Engineer: How does a nanobody grip a surface that mixes small residues and hydrophobic patches with several acids and an arginine? That is the problem at this site on an ArsR/SmtB family transcription factor from Alphaproteobacteria.

The target: MSSQPKIAGRTSTPMRPADPDPFLLSGLTAIADPTRLRILTALREGHEACREIEGYVGIHVSDLARVVAMTQPAVSQHLARLRQAGLVKVTRKGQYAYYLRDEGALARLRKAIATI

The starting nanobody, numbered sequentially along the chain: EVQLVESGGGLVQTGGSLRLSCTASGSISNFILIGWYRQVPGTQYELVAGILLEVIPFYEDSVKGRFTISRDNAKNTLYLQMNSLKPEDTGMYYCAGFLKGETGFSWGQGTQVTVSS

The predicted pose of the binder on its target:
Amino acid sequence: MSSQPKIAGRTSTPMRPADPDPFLLSGLTAIADPTRLRILTALREGHEACREIEGYVGIHVSDLARVVAMTQPAVSQHLARLRQAGLVKVTRKGQYAYYLRDEGALARLRKAIATI
Amino acid sequence: EVQLVESGGGLVQTGGSLRLSCTASGSISNFILIGWYRQVPGTQYELVAGILLEVIPFYEDSVKGRFTISRDNAKNTLYLQMNSLKPEDTGMYYCAGFLKGETGFSWGQGTQVTVSS
């Protein structure tokens, strides 16, 4: 409802120089798999090719399974790991779930990698 | 560079069928997306049907159940089987695709489809 802005005179605890971004480890762990990299590549290429197609919301899990030549349950497990790390988004259209890359999250991961 | 050449257009009565063909000068599998676009003069191009990532067919809503996209890799040819044609399907049909590593689409010359009422 209403928020009261509070002007803090200072942030009380500076970030320790040796603390990594927690997202770096979770993101790297999620992409350290050949299948998950193939899924992310397919999602990027699909979005690039379909950028101007009205109503494009991503790729359904059964279609991703065909693209990467795996069963749908196996691909669903990989998508769950990517989603848990925040690297993909899901959009529901009727009873179907469609997946896209989270480009903001992937940009954050690229930035975090560059600090090491 | 891949050239796309369409054929199979023509004049047909409402309820009729046509089969469009698109032959590529190179491997059709180099396309991330390849499909059929149509345009009625004075309008925007409309994607009719396509194959994404070699295996994912998709269709514009108004043609679902009537049109079938397929391909023959040995002939580097993409097909569009158009059944139960309606006057609103009239237009210039283009084979077009997005090659891996490119920034834009490759387009064929177009083939006219005319559906008389």
């Amino acid at each position: 409802m209403s928020s009261q802005p509070k002007i803090a005179g200072r942030t009380s605890t500076p970030m320790r120089p040796a603390d990594p971004d927690p997202f770096l480890l979770s993101g790297l762990t999620a992409i350290a798999d050949p299948t998950r990299l193939r899924i992310l590549t397919a999602l990027r290429e699909g979005h690039e090719a379909c950028r101007e197609i009205e109503g494009y919301v991503g790729i359904h899990v059964s279609d991703l399974a065909r693209v990467v030549a795996m069963t749908q349950p196996a691909v669903s497990q990989h998508l769950a790991r990517l989603r848990q790390a925040g690297l993909v988004k899901v959009t529901r259209k009727g009873q179907y779930a469609y997946y896209l890359r989270d480009e903001g999250a992937l940009a954050r991961l690229r930035k975090a990698i560059a600090t090491i | 560079e891949v050239q796309l050449v369409e054929s199979g257009g023509g004049l047909v009565q409402t309820g009729g069928s046509l089969r469009l063909s698109c032959t590529a000068s190179g491997s059709i599998s180099n396309f991330i997306l390849i499909g059929w676009y149509r345009q009625v003069p004075g309008t925007q191009y409309e994607l009719v049907a396509g194959i994404l990532l070699e295996v994912i067919p998709f269709y514009e809503d108004s043609v679902k159940g009537r049109f079938t996209i397929s391909r023959d890799n040995a002939k580097n040819t993409l097909y569009l089987q158009m059944n139960s044609l309606k006057p609103e399907d009239t237009g210039m049909y283009y084979c077009a695709g997005f090659l891996k590593g490119e920034t834009g689409f490759s387009w064929g010359q177009g083939t006219q489809v005319t559906v008389s009422s």

Analyst: All structures and binding changes here are computed, and none is confirmed by measurement. Each variant is made from, and compared with, the best design so far.

Engineer: What does L to G at position 53, in CDR2, do?

Analyst: It is predicted to destabilize the complex. Leucine rests against target A42 and V67, and glycine yields no reliable pose, presumably because that hydrophobic contact is missing.

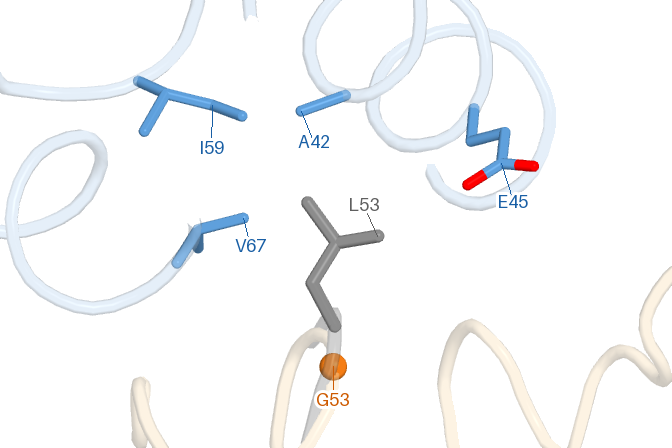
L to G at position 53, overlaid on the earlier pose near target A42 and V67, with the old side chain gray, the new orange and the target blue. In every panel, a dashed line is a polar contact in that particular model; the description keeps to bonds found in a majority of the models.

Engineer: And L to V at position 53, with F to L at position 105 in CDR3?

Analyst: The variant is inferior by the score. Binder F105 only grazes target A49, so shortening L53 is the likelier cause, but the swaps come together and the new pose is uncertain.

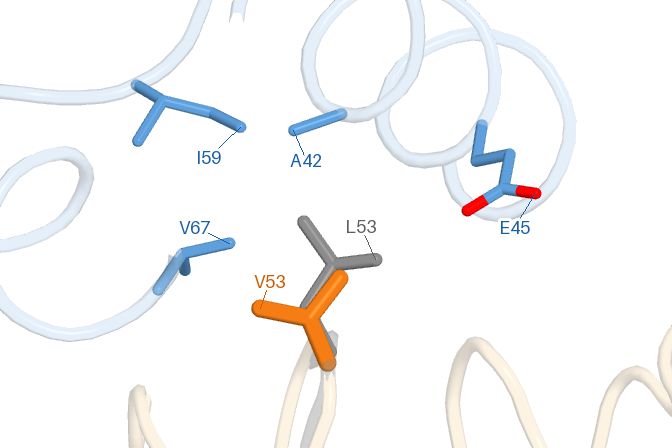
L to V at position 53, overlaid on the earlier pose near target A42 and V67.

Engineer: F to K at position 98, in CDR3?

Analyst: This is expected to enhance affinity greatly, and it is carried forward. Phenylalanine contacts target A49, while lysine lies against both A49 and E48. Its positive charge probably suits this acidic stretch, although no salt bridge appears.

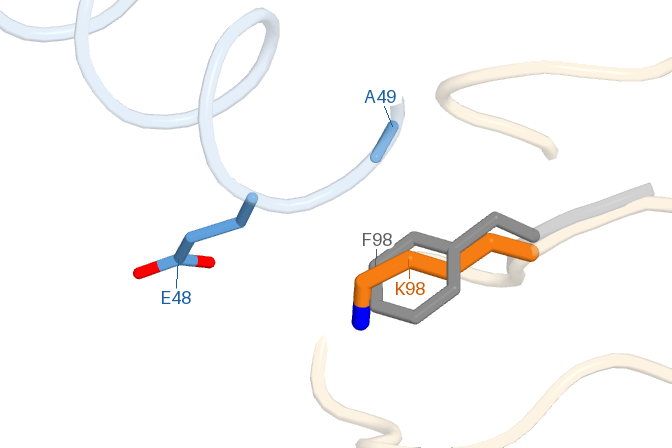
F to K at position 98, with target E48 and A49.

Engineer: P to G at position 57, in CDR2?

Analyst: The score is essentially unchanged, so proline stays. Its faint contact with target R66 disappears, while binder I56 gains one with target I59.

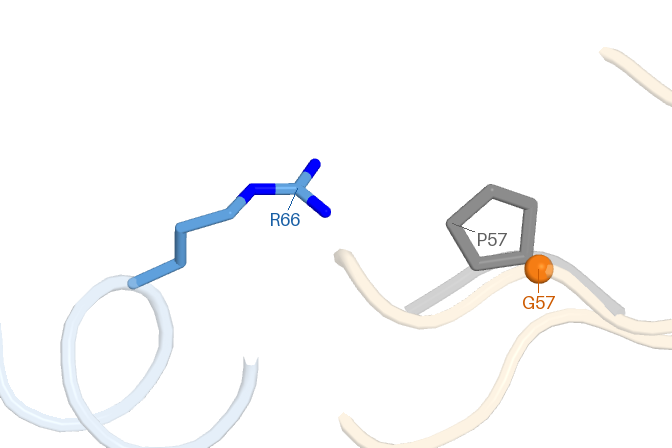
P to G at position 57, with target R66.

Engineer: What about L to F at position 52 and I to Y at position 56, both in CDR2?

Analyst: Together they are predicted to destabilize the complex severely. Binder L52 sits against target G46 and C50, and I56 against D63 and V67. The variant has no dependable pose, and either ring, or both, may be too bulky.

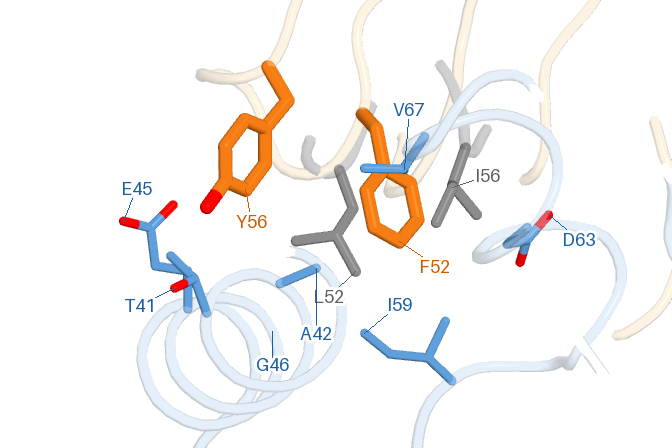
L to F at position 52 and I to Y at position 56, with target G46, D63 and V67.

Engineer: E to Q at position 54, in CDR2, with K to R at position 100, in CDR3?

Analyst: The pair is superior by the score, and both swaps are kept. Lysine hardly reaches target E45, whereas arginine lies against it and forms a salt bridge. Binder position 54 makes no lasting contact either way, but shedding an acid could also help near this acidic surface.

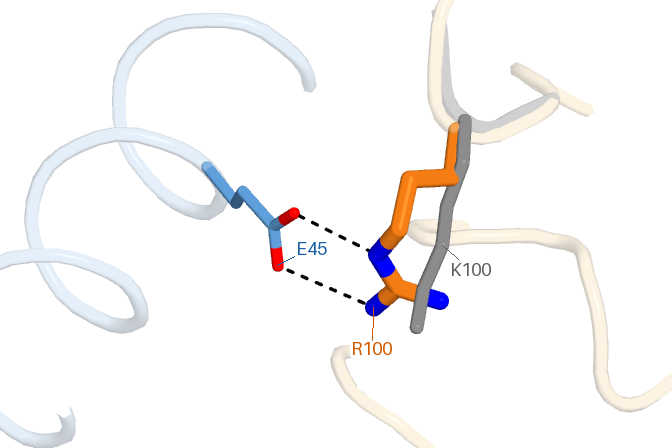
K to R at position 100, with target E45.

Engineer: I to M at position 32, in CDR1, with L to I at position 53?

Analyst: A large reduction in affinity is expected. Methionine only brushes target E45 and A49, where I32 sits firmly, and binder residue 53 trades V67 for E45. Binder K98 gains a backbone hydrogen bond from its side chain to target E48 but leaves A49. Neither swap can be singled out.

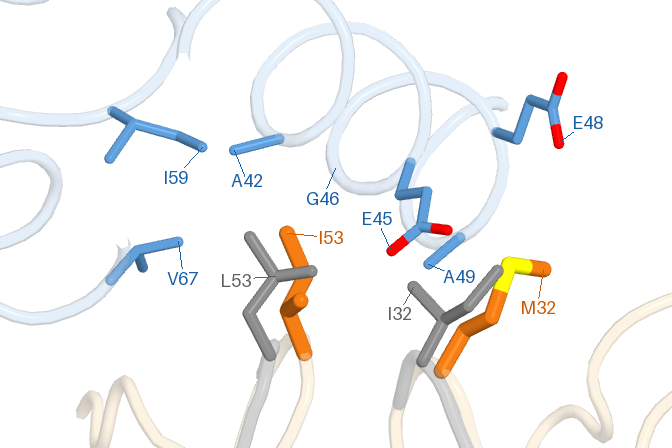
I to M at position 32 and L to I at position 53, with target A42, E45, A49 and V67.

Engineer: E to A at position 102, in CDR3?

Analyst: Predicted affinity is about the same, so glutamate stays. Neither residue holds a contact with the target, and removing this acid brings no evident benefit.

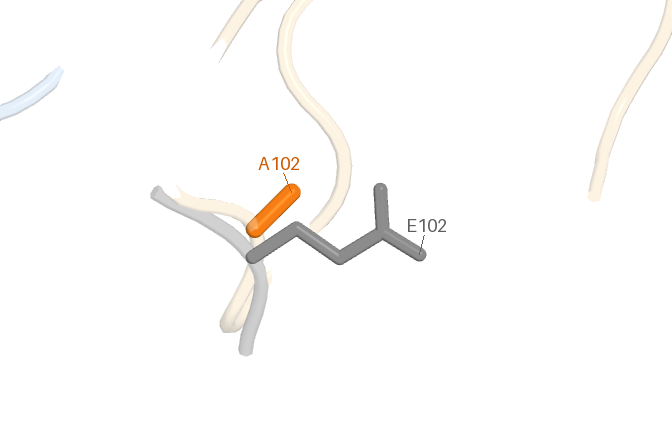
E to A at position 102, with no target residue close enough to draw.

Engineer: F to M at position 58, in CDR2?

Analyst: The swap is predicted to stabilize the complex, and it joins the best design so far. F58 contacts target I53 in the starting design but has no consistent partner by now. Methionine settles against target C50, perhaps because its flexible chain reaches where a ring cannot.

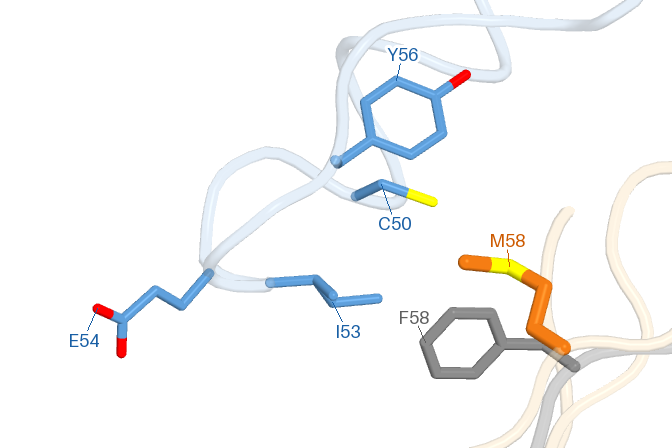
F to M at position 58, with target C50 and I53.

Engineer: L to I at position 53, with F to V at position 105?

Analyst: This variant is inferior by the score. Isoleucine keeps target A42 and V67 and adds E45, but valine loses the light touch on A49. Binder K98 also comes away from E48 and A49, which may matter, whichever swap causes it.

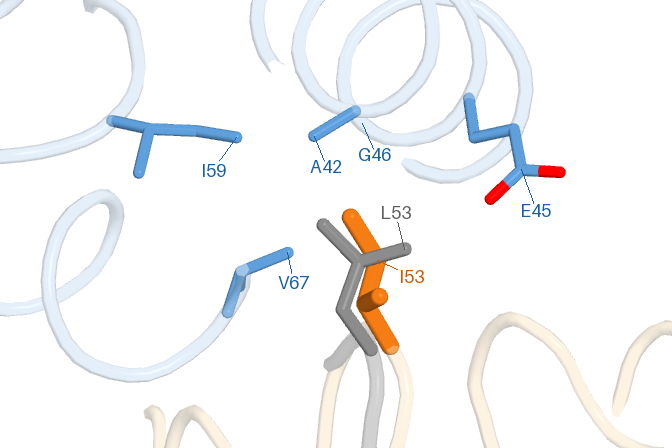
L to I at position 53, with target A42, E45 and V67.

Engineer: I to Y at position 32?

Analyst: It is expected to reduce affinity. Tyrosine still covers target E45 and A49, and new contacts form elsewhere with target I53 and Y56. However, binder K98 loses E48 and A49, suggesting that the larger ring displaces it.

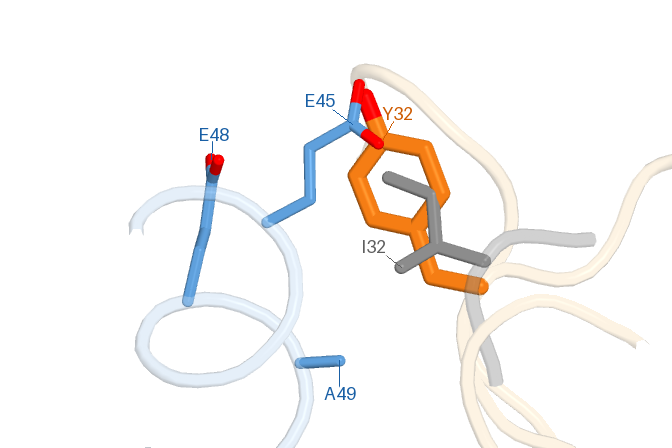
I to Y at position 32, with target E45, E48 and A49.

Engineer: And I to N at position 32?

Analyst: By the score it is roughly level, and isoleucine stays. Asparagine only skims target E45 and A49, and binder K98 loses E48 but keeps A49. Gains by binder L33, L52 and L53 may compensate, so close hydrophobic contact at 32 seems dispensable.

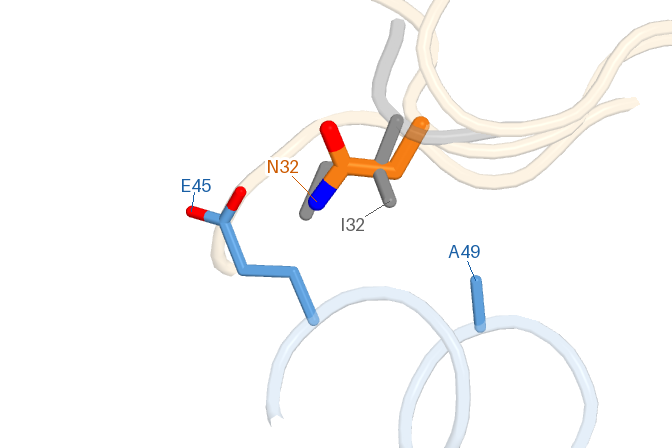
I to N at position 32, with target E45 and A49.

Engineer: I to D at position 56?

Analyst: Strong destabilization of the complex is predicted. Aspartate forms a salt bridge with target R66, but gives up isoleucine's packing against D63 and V67 and puts a negative charge beside D63. Binder M58 also leaves target C50. Repulsion and lost packing probably outweigh the bridge.

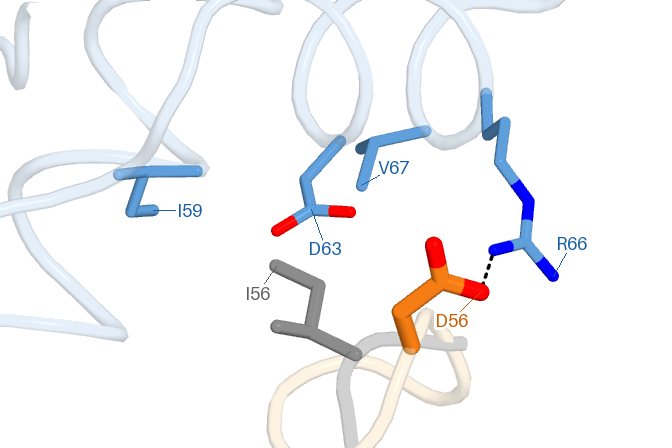
I to D at position 56, with target D63, R66 and V67.

Engineer: L to R at position 33, in CDR1, with L to I at position 52?

Analyst: The combination is expected to reduce affinity. Arginine keeps leucine's contact with target A49, hydrogen-bonds to its backbone and reaches target I53. Binder residue 52, though, shifts from G46 to A49 while keeping C50, and binder L47, M58 and K98 each lose a contact. The pair alone cannot show which swap is responsible.

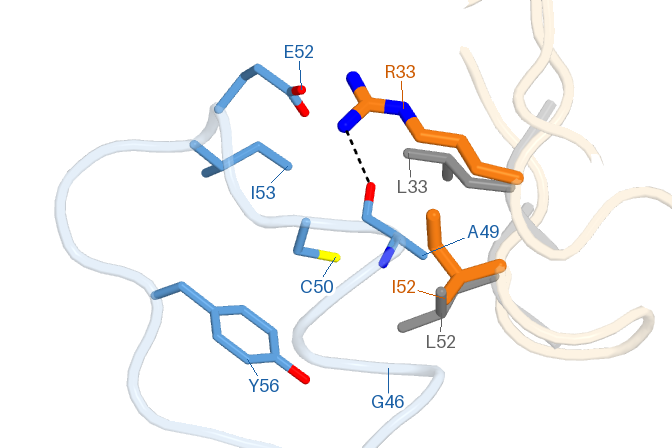
L to R at position 33 and L to I at position 52, with target G46, A49, C50 and I53.

Engineer: L to F at position 52, with F to P at position 105?

Analyst: It is far inferior by the score. Phenylalanine keeps target G46 and C50 and adds Y56 and I59, yet proline loses the faint contact with A49, and binder K98 leaves E48 and A49. The ring may shift the fit, or proline may distort CDR3.

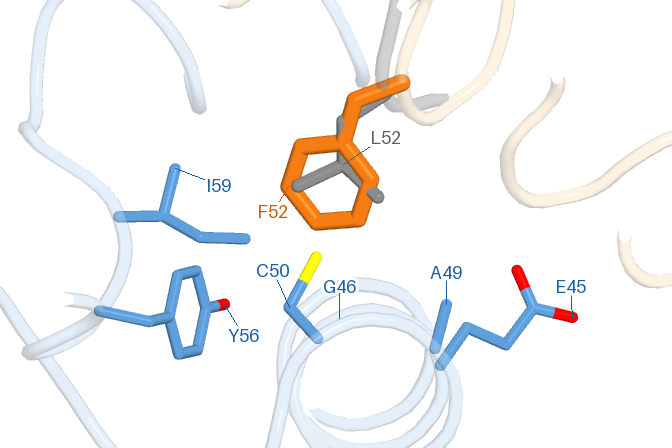
L to F at position 52, with target G46, C50, Y56 and I59.

Engineer: L to S at position 52?

Analyst: Expected affinity falls sharply, and no trustworthy pose emerges. Small, polar serine probably cannot cover target G46 and C50 as leucine does.

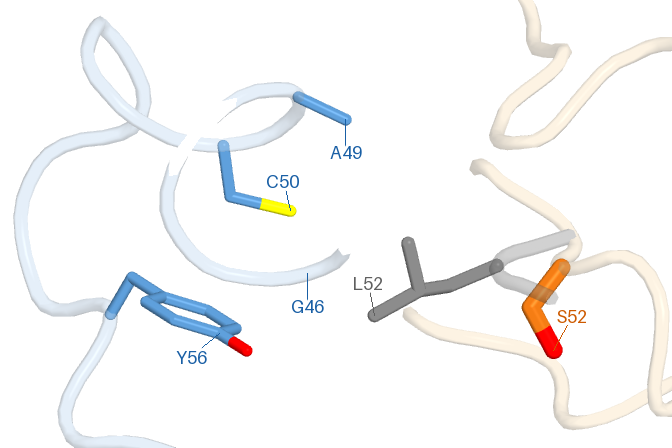
L to S at position 52, overlaid on the earlier pose near target G46 and C50.

Engineer: L to I at position 52, by itself?

Analyst: That is predicted to destabilize the complex. Isoleucine keeps target C50 but loses G46, while binder M58 leaves C50 and K98 leaves A49, despite some gains elsewhere. The two side chains are isomers, so where the chain branches seems to matter.

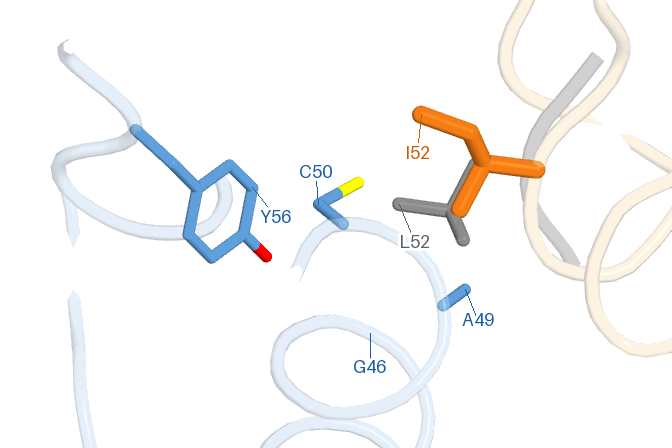
L to I at position 52, with target G46, A49 and C50.

Engineer: Which design comes out best overall?

Analyst: The one with F to K at position 98, E to Q at position 54, K to R at position 100 and F to M at position 58. It is far superior to the start by the score, and its interface is predicted with confidence.

Its sequence: EVQLVESGGGLVQTGGSLRLSCTASGSISNFILIGWYRQVPGTQYELVAGILLQVIPMYEDSVKGRFTISRDNAKNTLYLQMNSLKPEDTGMYYCAGKLRGETGFSWGQGTQVTVSS

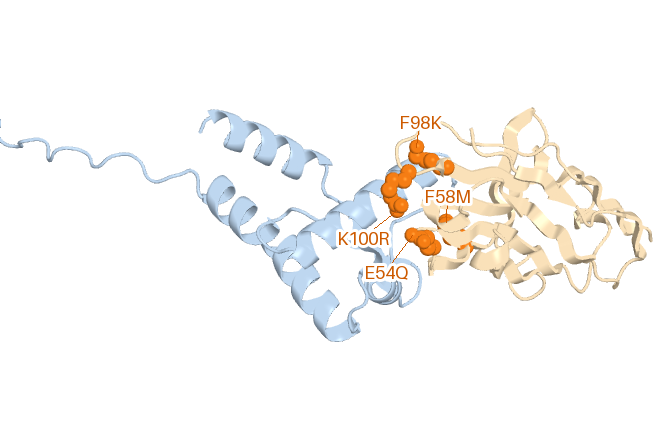
The final complex, with the target pale blue, the binder pale orange and the changed side chains as orange spheres.

Engineer: So what does this target want from a binder?

Analyst: The predictions favor a hydrophobic CDR2 alongside a positively charged CDR3. In CDR2, that means leucine at 52 over target G46 and C50, leucine at 53 against A42 and V67, isoleucine at 56 against D63 and V67, and methionine at 58 on C50. In CDR3, lysine at 98 lies against target E48 and A49, and arginine at 100 pairs with E45, though that swap is only seen alongside glutamine at 54.

Binder position 32 tolerates isoleucine or asparagine, and the swaps at 57 and 102 matter little. The predictions argue against shrinking or reshaping the two leucines, tyrosine at 32, and an acid beside target D63. They also disfavor gaining contacts at the price of pulling binder K98 off target A49.